# Substitutions in a nanobody modelled against UPF0237 protein A2W80_04365

The target was the bacterial UPF0237 protein A2W80_04365: MNNNKEQVVITVLGANKPGILAGITRTIADSNVNVEDVSQKIMQDLFALMMMTDFSSANCSFEDFQSRMQAMGDQLQVKVFIQHEDVFRYQHRL

The starting nanobody, numbered sequentially along its chain, was: QVQLVESGGSLVQPGGSLRLSCAASGRSLNNLILGWFRQAPGKEREFVAAIIWRTGNTNYADSAKGRFTLSRDNTKNTVYLQMNSLKPDDTAVYYCAAIYLLPPGRHIHFDIYWGQGTQVTVSS

Predicted complex (target, then binder):
Amino acid sequence: MNNNKEQVVITVLGANKPGILAGITRTIADSNVNVEDVSQKIMQDLFALMMMTDFSSANCSFEDFQSRMQAMGDQLQVKVFIQHEDVFRYQHRL
Amino acid sequence: QVQLVESGGSLVQPGGSLRLSCAASGRSLNNLILGWFRQAPGKEREFVAAIIWRTGNTNYADSAKGRFTLSRDNTKNTVYLQMNSLKPDDTAVYYCAAIYLLPPGRHIHFDIYWGQGTQVTVSS
């Protein structure tokens, strides 16, 4: 019963301004990706966001998702980093 | 705990070059985004460049593109920022930062670790 859940971590960094979260979450929703958890920190003018998402029902490839998120980041003038679960799950086994 | 030690900051003339180093210790870097921020006197801290350690994917601020290059040395757990064509506007304290994703659980949590900074001064 430990399922083939496919987790993707999204990290967003940039100057704090209105609309960042809205743009990021719209792109996630349009890709049919579920958000499982969100953590946000604002440090003076720095916006930092990390989201755990479930990619298993996505309507696009991981590469396409990366491209969509990068494009949204460019539009919002923030930096978006995307890490597939393999990066952090295998680190735990070591 | 992740410890970050920056080095390489110096006084240089306009048009000169510097290489900054950030050595990371204490934990595996495979779940890190490691990068550089800078803060000039009287200004807000701003993003310069960052790398996803495991994949090598890099990202640069517009002010850095074409002039600054990130690289890494996996054997030394170190990132380098090669800065070319330096301008007086690049004068700042440069901070290394690590964003560490904690292992997955019911709630995502992340930490941000900062180095103590290294001073870069570009003056004629």

All structures and binding effects here are model predictions, and experiments might show otherwise.

## S28T, A50S, I52V and R54L

This mutant came out behind the starting nanobody, the initial reference, in the prediction. Binder S28 had made no lasting contact, but in CDR2, A50 had rested on target F81, I52 on F81 and Q83, and R54 on V87. A polar serine and a shorter valine may have covered F81 less well, although the mutant could not be placed reliably enough to tell.

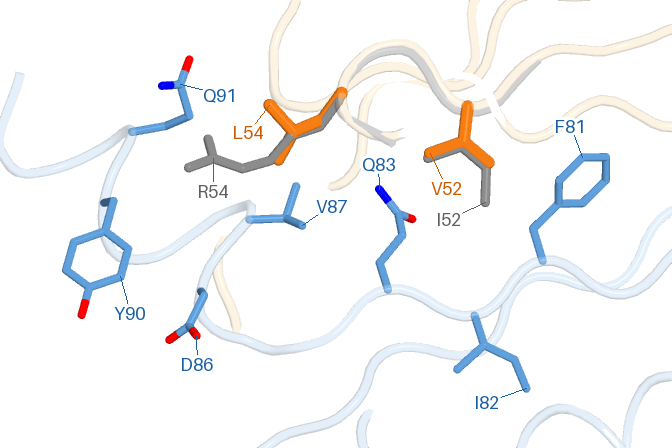
R54L and I52V, overlaid on the reference pose near target F81, Q83 and V87, with old side chains gray, new ones orange and target residues blue. Only one of the repeated predictions is pictured each time, with dashes for its possible hydrogen bonds; the discussion ignores those that don't recur across predictions.

## L101D and I112R

Computed binding went down with these CDR3 substitutions. Binder L101 had lain against target V9, M50 and F88, and I112 against M43. No dependable pose emerged, but both substitutions brought charge to nonpolar surfaces, where shedding water would probably be costly.

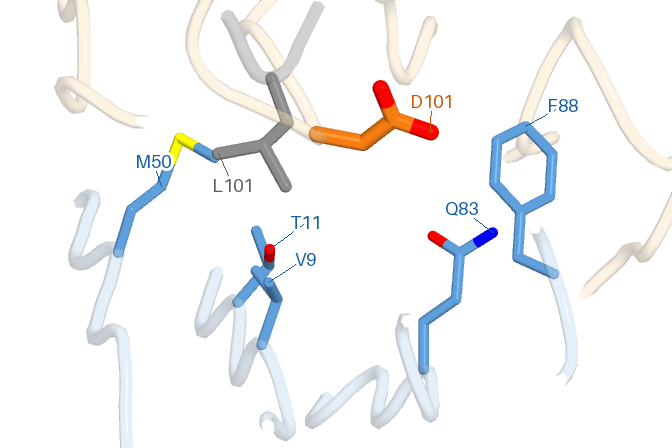
L101D beside target V9, M50 and F88.

## N59A and L101N

The pair left predicted binding about the same. In a shifted pose, binder A59 kept target K79 but lost F81, and the backbone hydrogen bond from binder Y60 to K79 disappeared. N101 retained target M50 and traded V9 and F88 for a hydrogen bond to Q83, which may have offset the lost packing. The reference was kept.

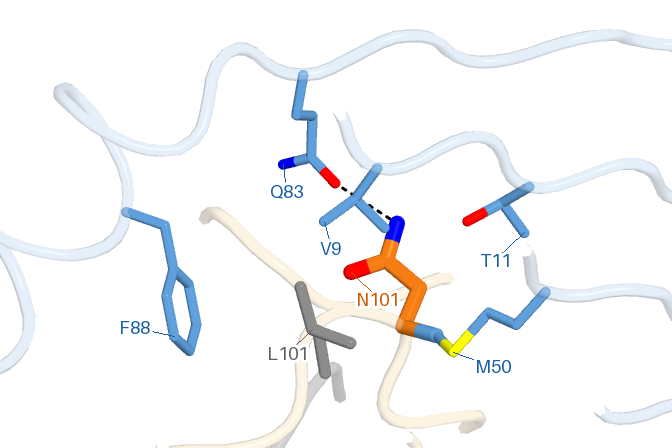
L101N among target V9, M50, Q83 and F88.

## I33Q and N59V

The modelled interface neither improved nor deteriorated appreciably. The pose moved: binder Q33, in CDR1, met target L13 instead of T11 and F81, while V59 left F81 for L13 and G14, keeping K79. Binder N31 gained a hydrogen bond to target H92. Gains and losses seemed to balance, and neither substitution was adopted.

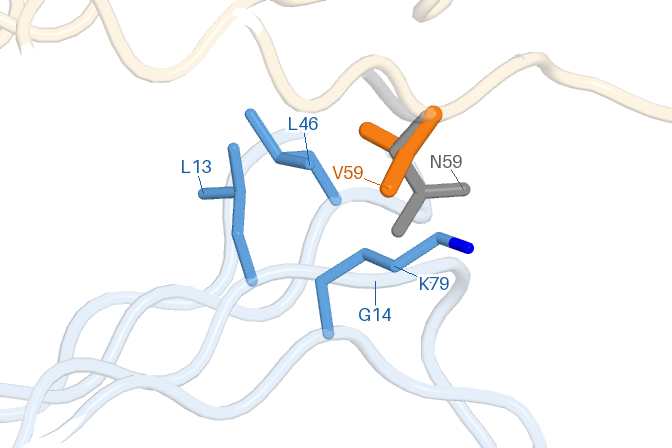
N59V near target L13, G14 and K79, with the old binder overlaid on the new pose.

## I33L and F110L

This mutant drew level with the reference in the prediction and did not replace it. Binder L33 held target F81 but lost T11. In CDR3, L110 preserved the phenylalanine's backbone hydrogen bond to target K41, added one to S39, and still lay against A48 and M50. An aromatic ring therefore appeared dispensable here.

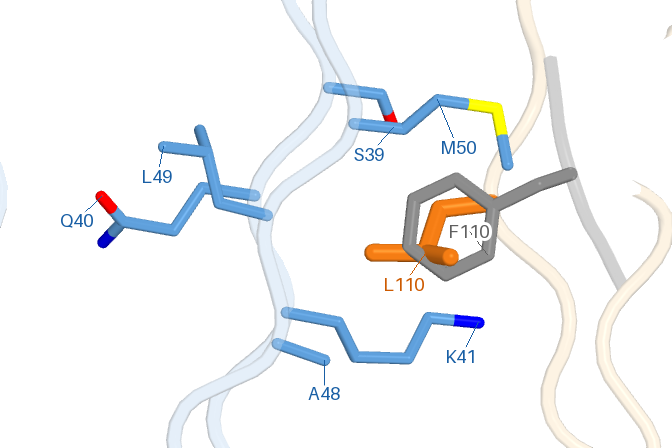
F110L beside target S39, K41, A48 and M50.

## N57V and I99F

Little change in affinity was expected from this pair, and the reference stood. Binder V57 reached target F81, but the bulkier F99 lost the isoleucine's contact with L13 and only grazed A48. As the pose shifted, binder F110 lost its backbone bond to target K41 and W114 left L46, perhaps cancelling the gain.

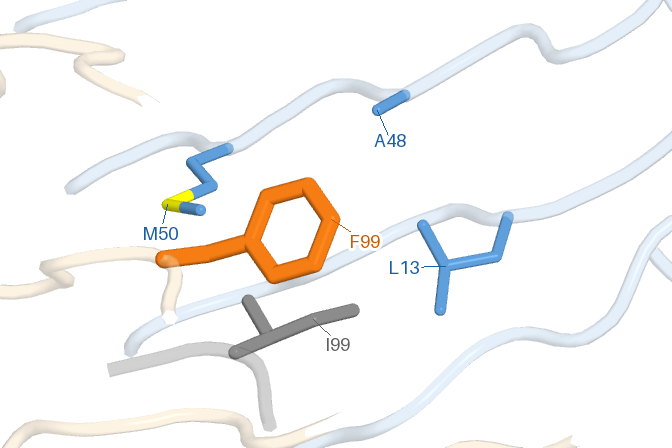
I99F near target L13, A48 and M50.

## N59A and I112L

Computed binding again held roughly steady, so both substitutions were dropped. This time binder A59 touched both target K79 and F81, and L112 added L46 to its contact with M43. Against that extra nonpolar contact, a shift in pose cost binder I108 its contact with target V38 and F110 its backbone bond to K41.

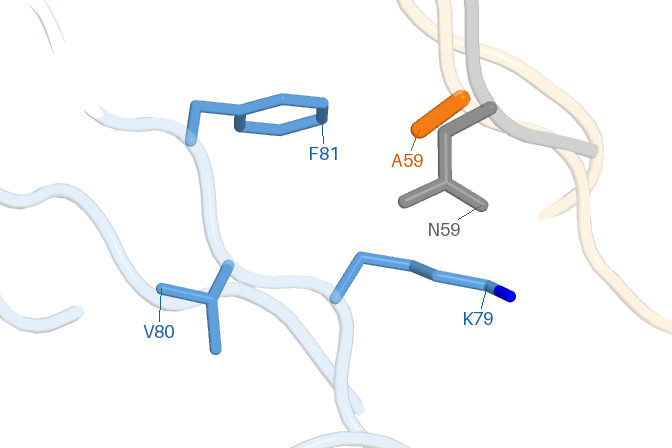
N59A beside target K79, V80 and F81.

## I99Q and I112V

The mutant was predicted to bind more weakly. Binder I99 had covered target L13, and I112 had covered M43. A polar amide and a shorter side chain may have suited these hydrophobic partners less well, but without a trustworthy pose that remained an inference.

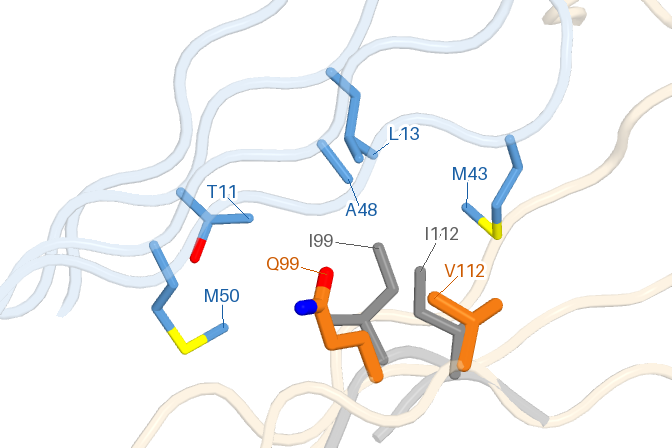
I99Q and I112V, overlaid on the reference pose near target L13 and M43.

## N31S and F110L

These substitutions made no clear difference in the prediction and were set aside. Binder N31 had only brushed target V87 and F88, so little was lost when serine made no lasting contact. L110 again formed backbone hydrogen bonds to target S39 and K41 and lay against A48, L49 and M50.

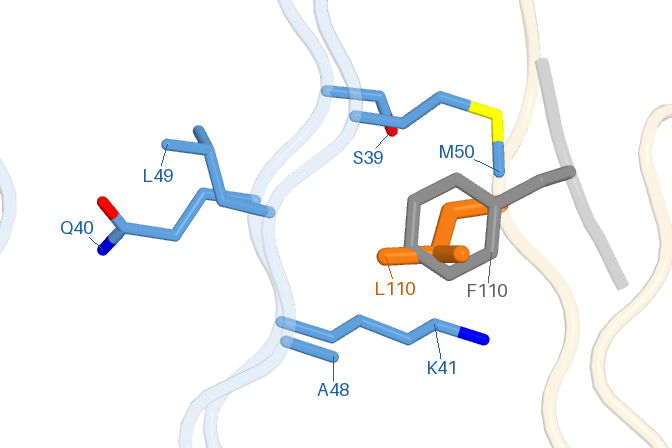
F110L among target S39, K41, A48, L49 and M50.

## N31K and R54I

Predicted affinity stayed close to that of the reference, which was retained. The longer binder K31 reached target Q91 and H92, while I54 met Y90 instead of V87. Binder L101 and P104 also gained H92, yet the added contact with the target's C-terminal stretch brought no evident benefit.

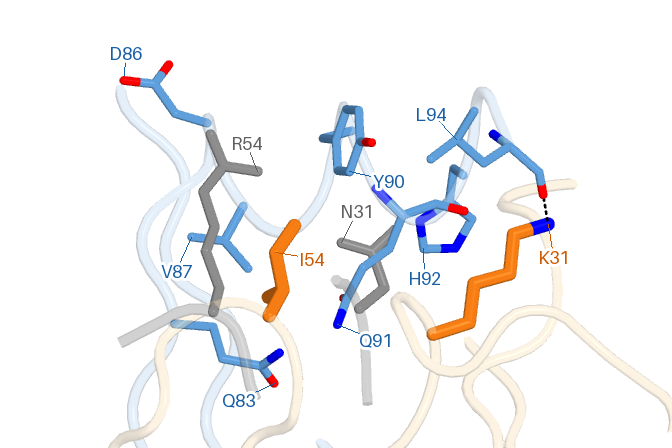
R54I and N31K near target V87, Y90, Q91 and H92.

## N30D and P104T

The modelled interface improved, and this mutant became the reference. Binder N30 had skimmed target V87 and P104 had rested on F88, whereas neither replacement touched the target consistently. Their contacts did not explain the gain. Removing a proline might have let CDR3 settle differently, but the substitutions were not tested separately.

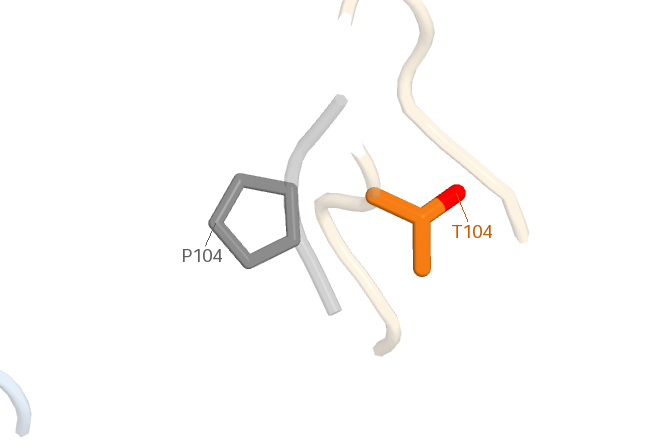
P104T, with the old binder overlaid on the new pose and no target residue close enough to draw.

## I33V and F110L

This pair was expected to reduce affinity. The shorter binder V33 lost both target T11 and F81, and L110 made a backbone bond to S39 but not K41. Hydrogen bonds from binder N59 to the target V80 backbone and from H107 to D37 also vanished. F110L had been tolerated earlier, which cast suspicion on I33V, although the reference had since changed.

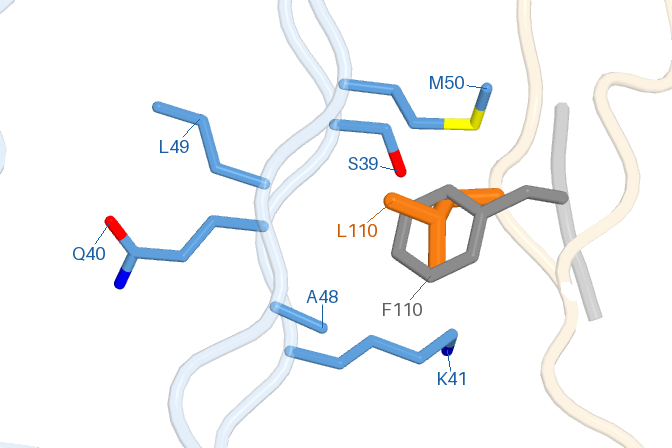
F110L next to target S39, K41, A48 and M50.

## I52F and I108N

The mutant fell behind in the prediction and had no convincing pose. Binder I108, in CDR3, had nestled among target V9, V38, M50, M51 and M52 while its backbone bonded to D37. Asparagine was probably a poor match for so hydrophobic a site, though a bulky F52 might also have crowded target F81 and Q83.

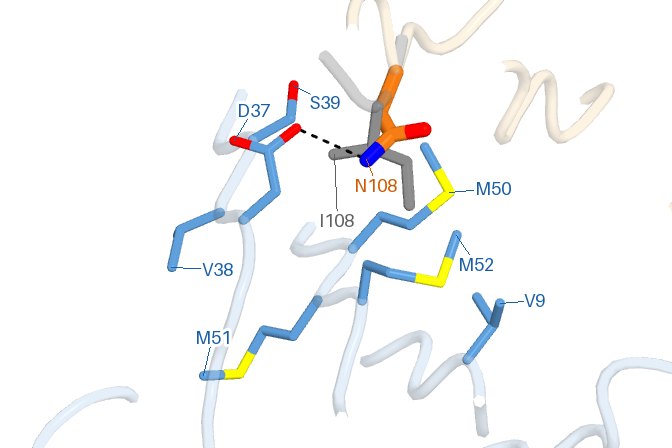
I108N among target V9, D37, V38, M50 and M52.

## T55Y and D111S

Computed binding dropped sharply. Binder T55 had lightly touched target V87, and D111 had formed a salt bridge with K41. Serine could not supply that charge, and tyrosine may have been too large for its place in CDR2. The mutant's position was too uncertain to separate these explanations.

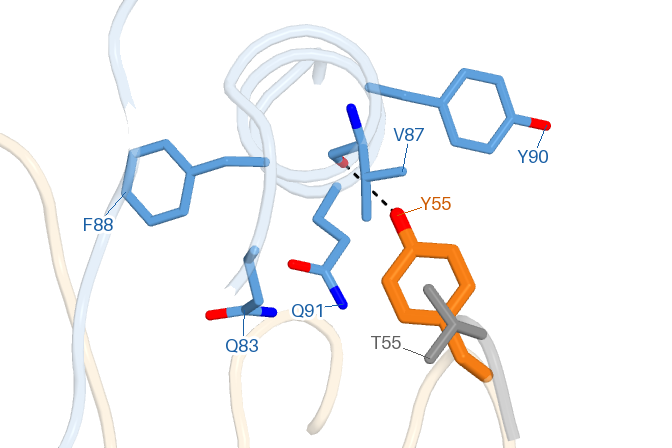
T55Y near target Q83, V87, F88 and Y90.

## T58A, I99L, P103V and D111T

This mutant was predicted to bind more tightly and took over as the reference. Binder L99 kept target L13 and added M50, while V103 reached M52 and F88, which the proline had not. In the framework, F47 gained target L13 and D62 formed a salt bridge with K79. Binder position 58 remained out of contact.

Broader hydrophobic coverage was a plausible cause, though no substitution was isolated. Binder T111 only grazed target K41, so that salt bridge was dispensable here, and its loss alone seemed unlikely to explain the preceding mutant's drop.

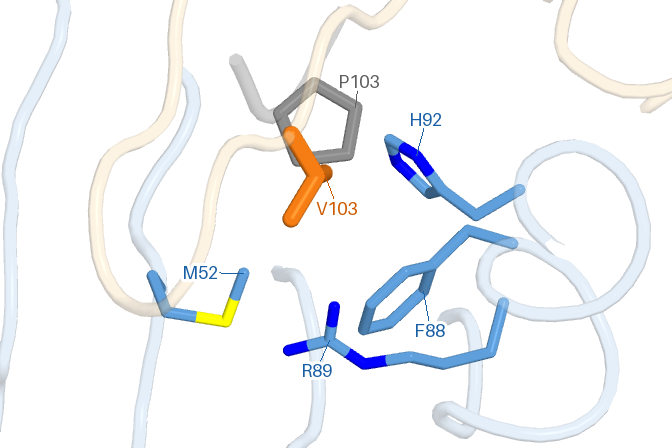
P103V beside target M52, F88 and R89.

## R54M, Y100I, L101V and G105E

The modelled interface deteriorated greatly. Binder V101 kept target M50 but lost V9 and F88, and E105 lacked the glycine's backbone hydrogen bond to R89. M54 held target V87 but not Y90, and position 100 stayed out of contact. Binder V103 also lost target M52, and F47 lost L13. Since N101 had given up V9 and F88 without a net penalty, the glycine's replacement may have contributed by restricting the loop's shape.

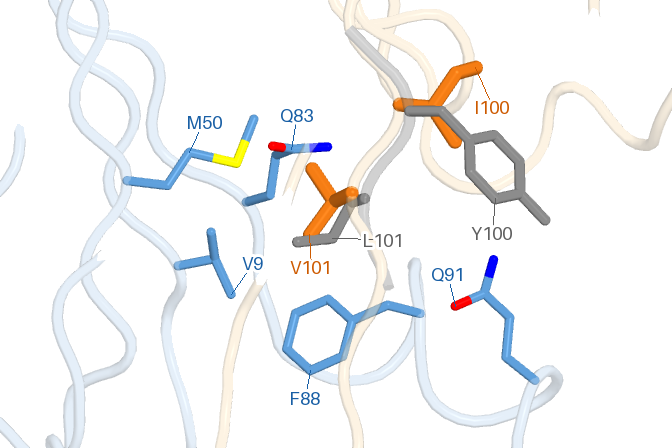
L101V and Y100I near target V9, M50 and F88.

## L34I and L102Q

The pair came out ahead in the prediction and was carried forward. Neither binder position, 34 in CDR1 or 102 in CDR3, touched the target consistently before or after. Any benefit was presumably indirect, perhaps through the conformation of the loops.

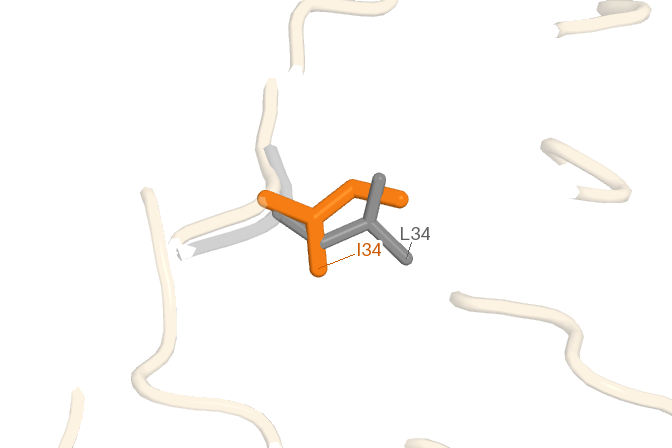
L34I, with no target residue close enough to draw.

## The resulting nanobody

The best design overall carried N30D, L34I, T58A, I99L, L102Q, P103V, P104T and D111T. It came out far ahead of the start in the prediction, with an interface modelled at moderate confidence.

Its sequence was: QVQLVESGGSLVQPGGSLRLSCAASGRSLDNLIIGWFRQAPGKEREFVAAIIWRTGNANYADSAKGRFTLSRDNTKNTVYLQMNSLKPDDTAVYYCAALYLQVTGRHIHFTIYWGQGTQVTVSS

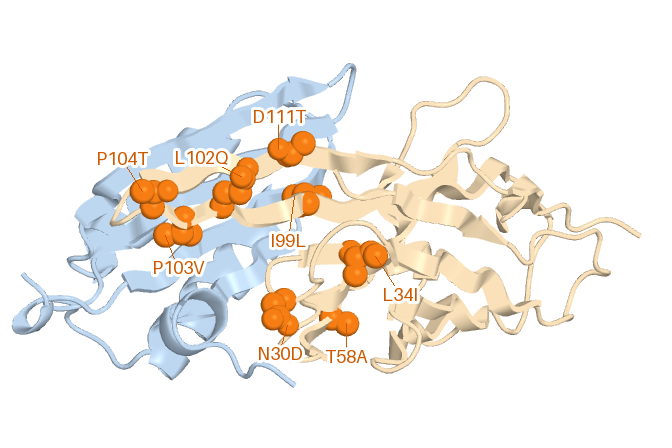
The whole final complex, with the target pale blue, the binder pale orange and side chains that differ from the start as orange spheres.

## What the predictions favored

The predictions favored nonpolar side chains over the target's hydrophobic strands. In CDR3, binder L99 covered target L13 and M50, L101 covered V9, M50 and F88, and V103 met M52 and F88. Binder I108 filled the site around target V38, M50 and M52, F110 lay over A48 and M50, and I112 and framework W114 met M43. Binder I33, F47, A50 and I52 gathered around target F81. Medium-sized aliphatic residues generally suited these sites, with small A50 and the aromatics alongside, and leucine could sometimes replace F110.

Polar contacts completed the modelled interface: backbone hydrogen bonds from binder Y60, G105 and I108 to target K79, R89 and D37, respectively, a bond from N59 to the target V80 backbone, and a salt bridge from framework D62 to K79. Binder position 111 did not need a charge.

The predictions argued against charge at binder positions 101 and 112, polar residues at 99 and 108, valine at 33, 52, 101 or 112, bulky aromatics at 52 and 55, and replacing G105. Each warning came from combined substitutions and so remained tentative. A neutral polar residue was tolerated at 101 when it found a hydrogen-bond partner, and some gains came from positions with no steady target contact.